Interviewer: The binder covers a mostly helical, polar surface on a helix-turn-helix domain protein from Agrobacterium.

The target sequence is: MLNIETMERPKRSGRTIDQQIGAAVRDTRKARGMSQTELGNHIHVTFQQVQKYEKGTNRVAVSTLLDICRALDVAPIDILAGLVDPDQKTEMSDILQENKLLRDRLTRIRDFIASQG

The starting design, an 80-residue minibinder, is: SEEVALLIARALASGDELFARALSSGGPAQEELEKLAEDFLAGEKKQIAQGEPPESPEERTEMFVEYVEDNRDKAEKYIN

Backbone model:
Amino acid sequence: MLNIETMERPKRSGRTIDQQIGAAVRDTRKARGMSQTELGNHIHVTFQQVQKYEKGTNRVAVSTLLDICRALDVAPIDILAGLVDPDQKTEMSDILQENKLLRDRLTRIRDFIASQG
Amino acid sequence: SEEVALLIARALASGDELFARALSSGGPAQEELEKLAEDFLAGEKKQIAQGEPPESPEERTEMFVEYVEDNRDKAEKYIN
Repeated sequence: MLNIETMERPKRSGRTIDQQIGAAVRDTRKARGMSQTELGNHIHVTFQQVQKYEKGTNRVAVSTLLDICRALDVAPIDILAGLVDPDQKTEMSDILQENKLLRDRLTRIRDFIASQG
Repeated sequence: SEEVALLIARALASGDELFARALSSGGPAQEELEKLAEDFLAGEKKQIAQGEPPESPEERTEMFVEYVEDNRDKAEKYIN
């Protein structure tokens, strides 16, 4: 029936916060054409640990997130943008959207290059 | 190795089309898939050496399939 039992808004994907962060890391890593092994090498963990971060079964500490962002050449806000509820559109959301558009253009270029394989 | 063969067999049972095509092609495609399996097993040994608990067989299979998909270009170049 209705989600009256909680005061919080329904989750958009049914994912926890850790899962949303992990999915954003995964999407960004794939957009950069970087393998789980390559990311793991940059941040000094196994690719299995990267998989767990991306699934949200292992929590990404802030220090680890910063290392991931450095390896992927993105700002932490680019990873955290997916956590912003679209219904909470603010000045921050506008800035994140502009950065996302620019990042998406770069991602499409990287995807095209990778497809020539 | 027997561990490599079992890992690949479980991944094939999961229905992943890439594994079926690689095994049907044989030769370089199969060799590349086996190298990915060896890399996966080496990474597991590192995880265990660092104190991480072993994964269940089902989780290992899912993680390996994901790992191979992540290295798709390496596996596919000998199939096509």

How do they meet?

Designer: Binder helices 3 and 4 and the loop between them lie against the target's basic R26, R29, K52 and K55, several glutamines and the aromatic F47. All structures and binding changes here are computed, not measured. Each mutant is compared with the baseline, the best design so far.

Interviewer: I need a binder at least as good as the baseline. Does Q47I with D70E clear that bar?

Designer: No, it is predicted to fall short. The binder's Q47, in helix 3, hydrogen-bonds to target T46 and rests against Q48. Its D70, in helix 4, forms a salt bridge with target R29, sits against S35 and Q36, and hydrogen-bonds to the Q36 backbone. The mutant cannot be placed reliably, and neither mutation can be blamed alone.

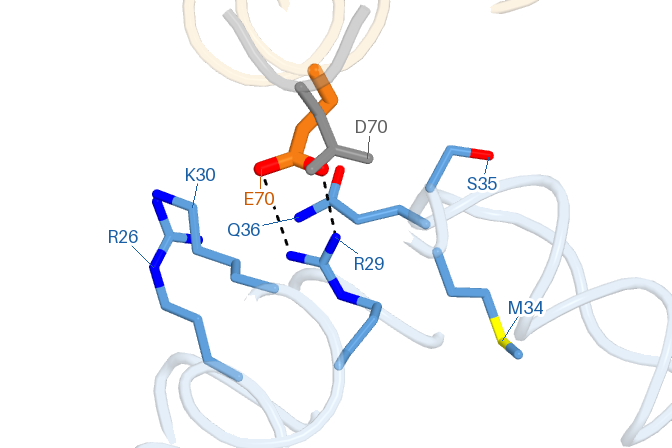
D70E beside target R26, R29, S35 and Q36, with the old side chain gray, the new one orange and target residues blue. Here and below, any dashes link polar atoms that lie close in one sampled model; only those that persist from model to model count as bonds in the text.

Interviewer: Is binding enhanced by D70A alone?

Designer: No, predicted binding is greatly diminished, with no dependable bound arrangement. Alanine lacks the carboxylate that engages target R29 and the Q36 backbone, which probably explains the loss.

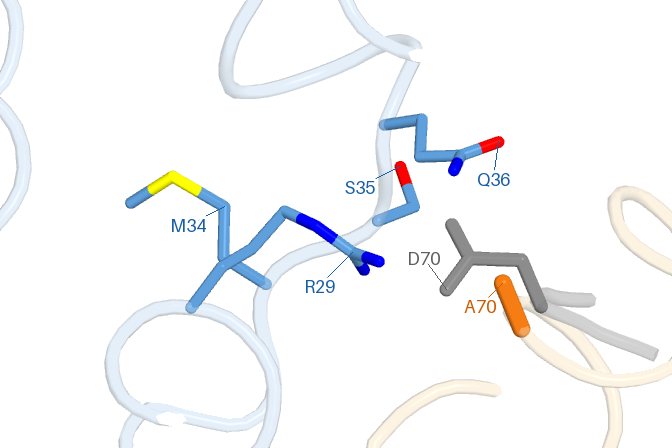
D70A with target R29, S35 and Q36.

Interviewer: If E66G were made, would binding suffer?

Designer: Yes, it is expected to suffer. From helix 4, E66 pairs with target R26 and K55, hydrogen-bonds to Q36 and touches Q51, though it lies near the like-charged E54. The mutant's placement is uncertain, but glycine has no side chain for those contacts and may loosen the helix.

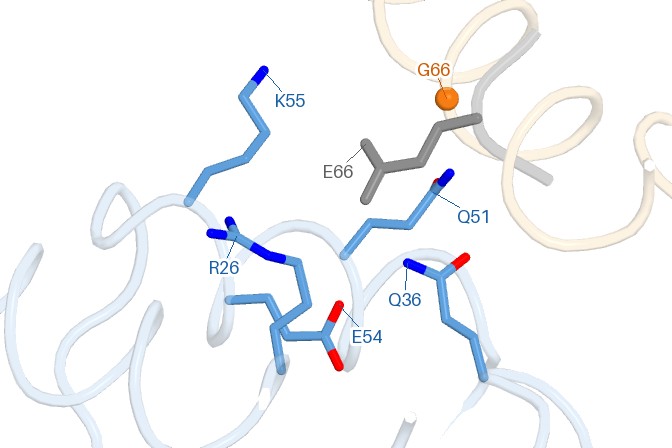
E66G among target R26, Q36, Q51, E54 and K55.

Interviewer: How would you describe the impact of E55Y?

Designer: Strongly negative, the prediction suggests. The binder's loop residue E55 forms a salt bridge with target K52. No convincing complex emerges with tyrosine, plausibly because a neutral ring cannot replace that charge pairing.

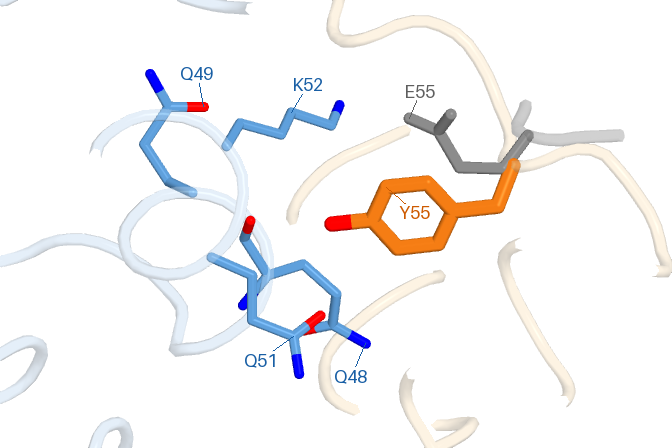
E55Y, laid onto the baseline's pose, near target Q48, Q49, Q51 and K52.

Interviewer: Is M63N expected to enhance or reduce affinity?

Designer: It is expected to reduce it sharply. M63, in helix 4, nestles against target Q48 and Q51, and its backbone hydrogen-bonds to Q51. The new contacts are unresolved, but asparagine is probably too short and polar to fill methionine's space.

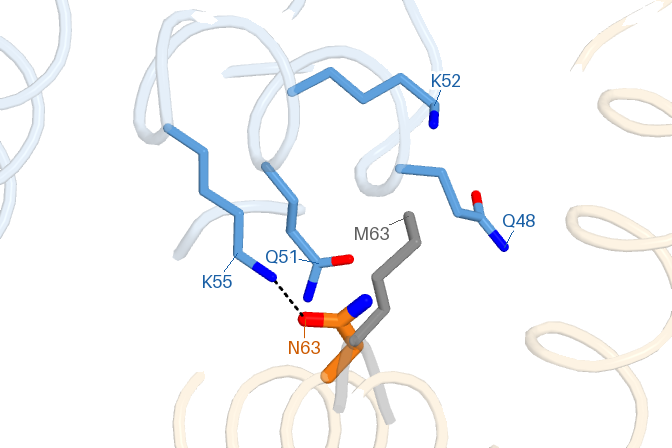
M63N with target Q48, Q51, K52 and K55.

Interviewer: Does D70G at least match the baseline?

Designer: No, it is predicted to fall far short, with no settled position on the target. Like alanine, glycine offers target R29 no charged partner, and its flexibility may add a cost.

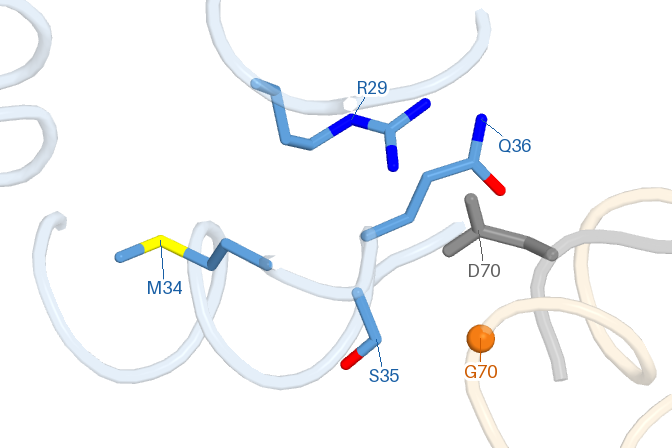
D70G near target R29, M34, S35 and Q36.

Interviewer: Does D70L enhance binding?

Designer: No, modelled binding drops steeply, and the docking is unreliable. Leucine branches like aspartate but is nonpolar, so filling the space beside target R29 and Q36 is apparently not enough.

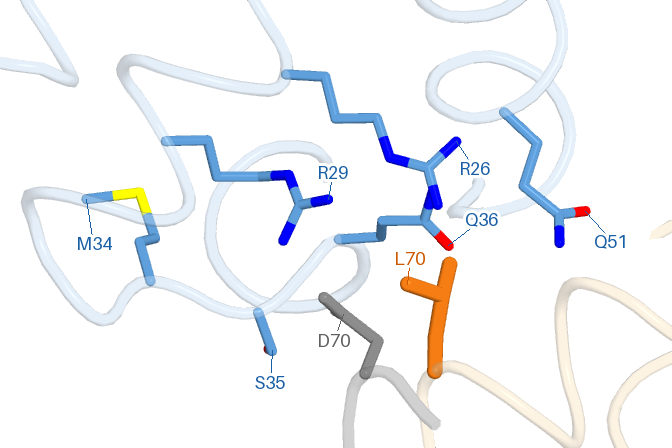
D70L among target R26, R29, S35, Q36 and Q51.

Interviewer: Would binding suffer with E44I?

Designer: Yes, badly, according to the prediction. E44, in helix 3, only grazes target Q48, and the isoleucine mutant gives no trustworthy complex. That faint contact doesn't explain so large a loss.

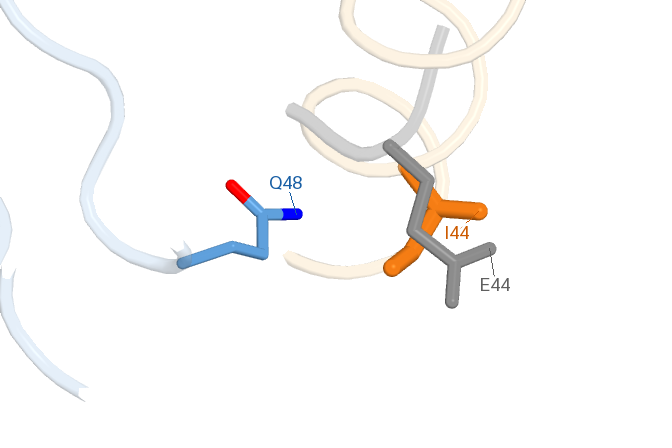
E44I beside target Q48.

Interviewer: What is the impact of E55R together with E66Q?

Designer: Very negative, as computed, with the binder's position left in doubt. Arginine puts a positive charge where E55 pairs with target K52, while glutamine removes the charge facing target R26 and K55. Either could hurt, and their shares can't be separated.

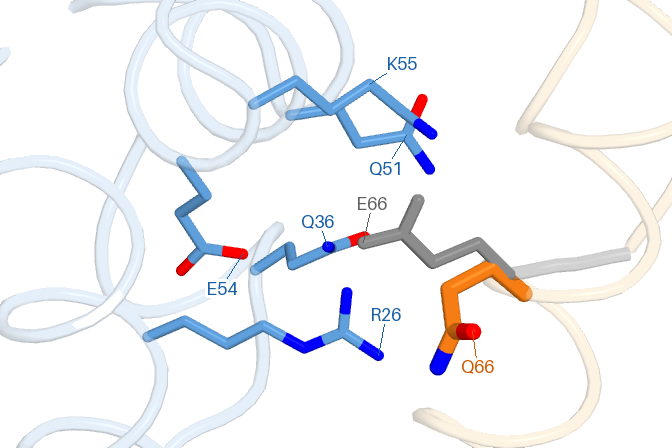
E66Q, laid onto the baseline's pose, near target R26, Q36, E54 and K55.

Interviewer: Should D39F raise or lower affinity?

Designer: It is expected to lower it. D39, in helix 3, just brushes target F47. Phenylalanine could in principle pack against that ring, but no reliable arrangement appears, and the contacts leave the loss unexplained.

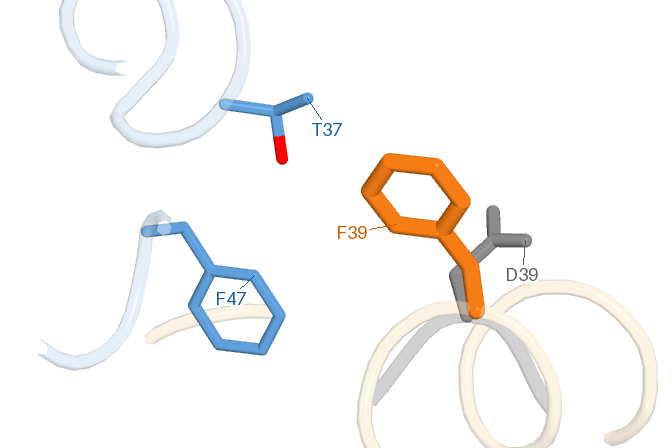
D39F, laid onto the baseline's pose, with target T37 and F47.

Interviewer: Does Y67H clear the bar set by the baseline?

Designer: Yes, and it is predicted to surpass it. At this helix 4 position, histidine lies against target F47 as tyrosine does, while the binder's M63 loses its packing against target Q51. A smaller ring may suit the polar surroundings, though no new contact accounts for the gain. Y67H joins the baseline.

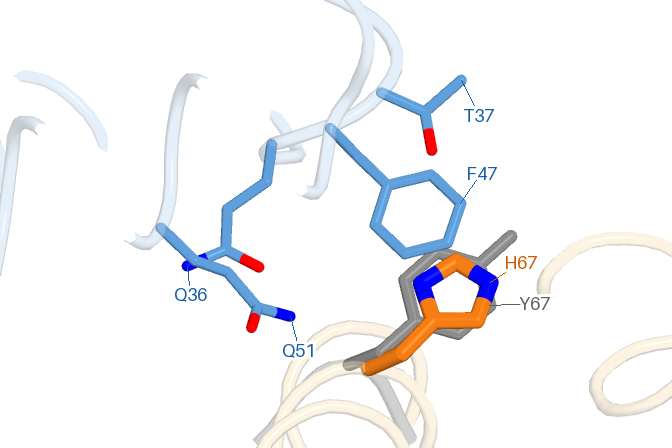
Y67H with target Q36, T37, F47 and Q51.

Interviewer: On that baseline, is binding enhanced by D70H?

Designer: No, it is much diminished in the prediction, and no clear binding mode remains. Histidine is bulkier than aspartate and carries no negative charge, so it is presumably a poor partner for target R29.

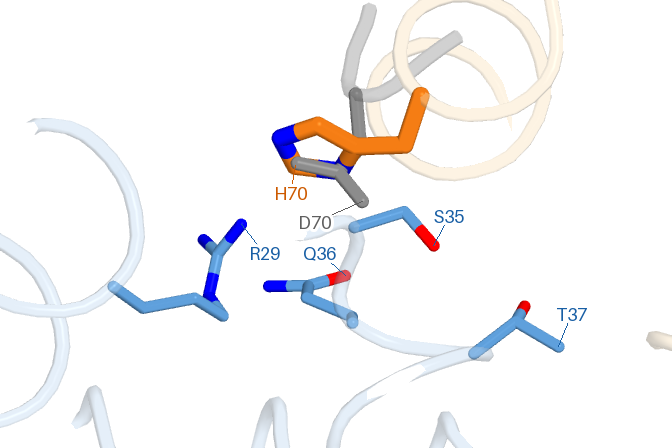
D70H near target R29, S35, Q36 and T37.

Interviewer: If D70N were made, would binding suffer?

Designer: Yes, a large loss is predicted, again without a reliable placement. Asparagine has nearly aspartate's shape and can still hydrogen-bond, but it is neutral. That points to the charge facing target R29 as a key ingredient.

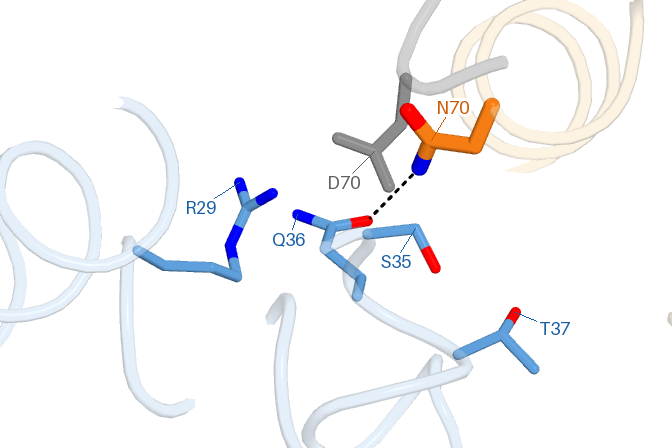
D70N beside target R29, S35, Q36 and T37.

Interviewer: How would you describe the impact of L6E with E66D?

Designer: Positive, most likely, going by the prediction. Binder position 6, in helix 1, makes no lasting target contact with either residue. D66 keeps the salt bridge to target R26 and the hydrogen bond to Q36, stays near E54, and gives up the K55 and Q51 contacts. A shorter acid thus seems sufficient, but the contacts don't explain the gain, and neither mutation earns the credit alone. Both are carried forward.

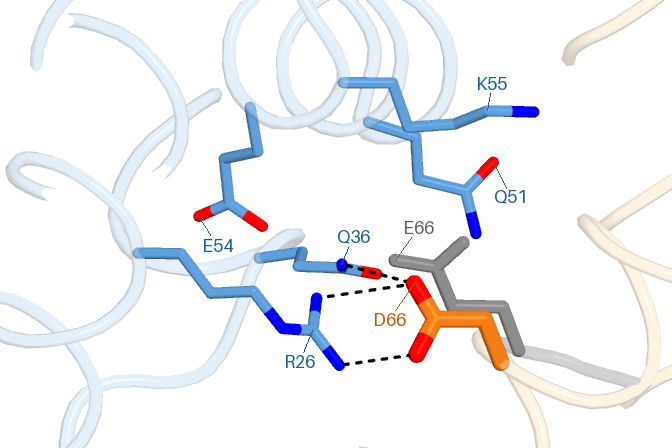
E66D among target R26, Q36, Q51, E54 and K55.

Interviewer: Is D70S expected to be affinity-enhancing or affinity-reducing?

Designer: Expected to be strongly reducing. The bound geometry is uncertain, but serine's small, neutral hydroxyl probably cannot stand in for a carboxylate that links target R29 and the Q36 backbone.

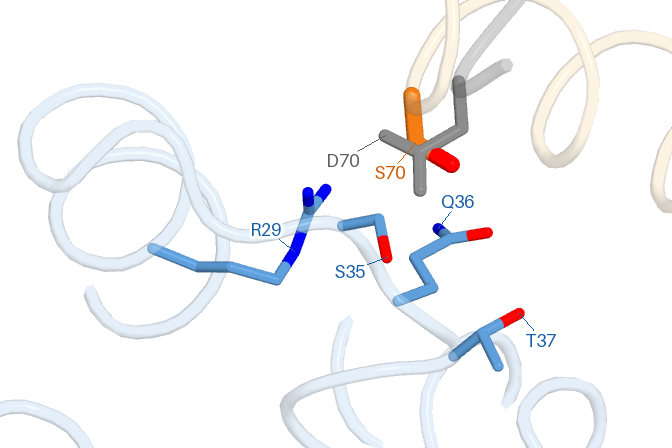
D70S with target R29, S35, Q36 and T37.

Interviewer: Is the mutant with E44D and E52N at least as good as the baseline?

Designer: No, its computed binding falls far short. Binder residue 44 still only skims target Q48. In the loop, E52 pairs with target K52 and, in this baseline, hydrogen-bonds to N58. N52 instead hydrogen-bonds to target Q49 and K52 and leans on K52, and the binder's E55 also loses its salt bridge to that lysine. Hydrogen bonds seem a poor trade for charge pairing here, although E44D may contribute.

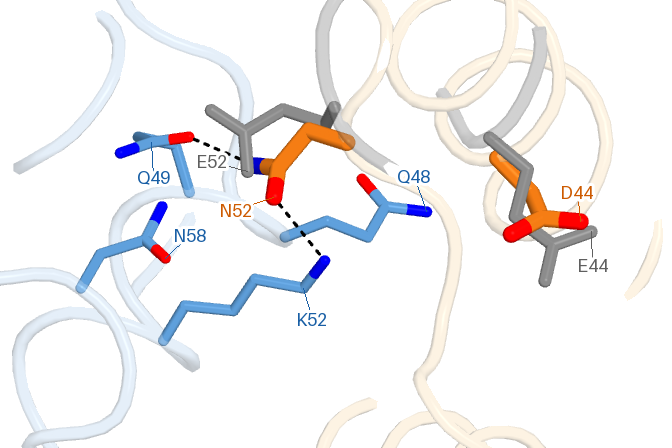
E52N and E44D with target Q48, Q49, K52 and N58.

Interviewer: Is binding enhanced by D16N?

Designer: Yes, it is predicted to be enhanced. This binder loop position has no persistent target contact as aspartate or asparagine. The mutation removes a negative charge away from the interface, and the contacts don't say why that helps. D16N is kept.

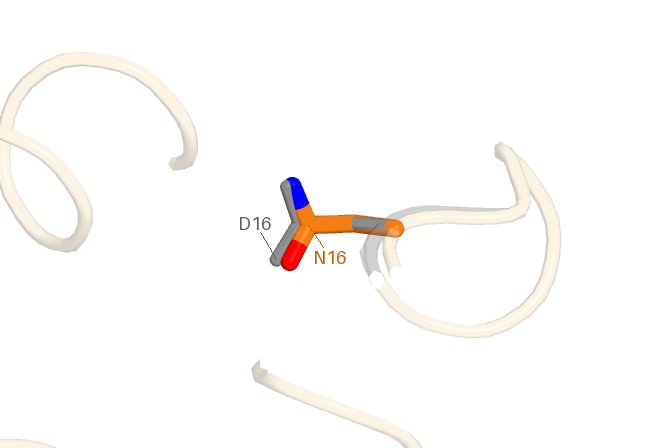
D16N, with no target residue close enough to be drawn.

Interviewer: Which design ranks best overall?

Designer: The one carrying L6E, D16N, E66D and Y67H. Its predicted binding is far better than the starting design's, and its interface is modelled with confidence.

Its sequence is: SEEVAELIARALASGNELFARALSSGGPAQEELEKLAEDFLAGEKKQIAQGEPPESPEERTEMFVDHVEDNRDKAEKYIN

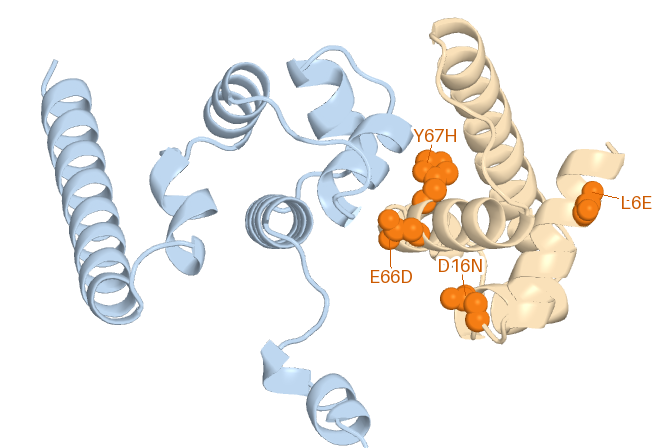
The whole final complex, target pale blue and binder pale orange, with side chains that differ from the start as orange spheres.

Interviewer: What does this target want from a binder?

Designer: The predictions favor acids facing its basic residues: aspartate at binder position 70 for target R29, aspartate or glutamate at 66 for R26, and glutamates at 52 and 55 for K52. In the best design, the binder's E59 and E62 also pair with target K55, though no mutant tests them.

For packing, they favor methionine at 63 against target Q48 and Q51, and histidine over tyrosine at 67 against F47. On helix 3, the binder's F40 covers target F47 and Q48, while its K46 and Q47 meet T46, although none of these is changed in isolation.

They argue against removing or reversing the interface charges, especially at 70, where even asparagine fares badly. They also disfavor a short polar residue at 63, and hydrophobic replacements for the acids at 39 and 44, however lightly those touch the target.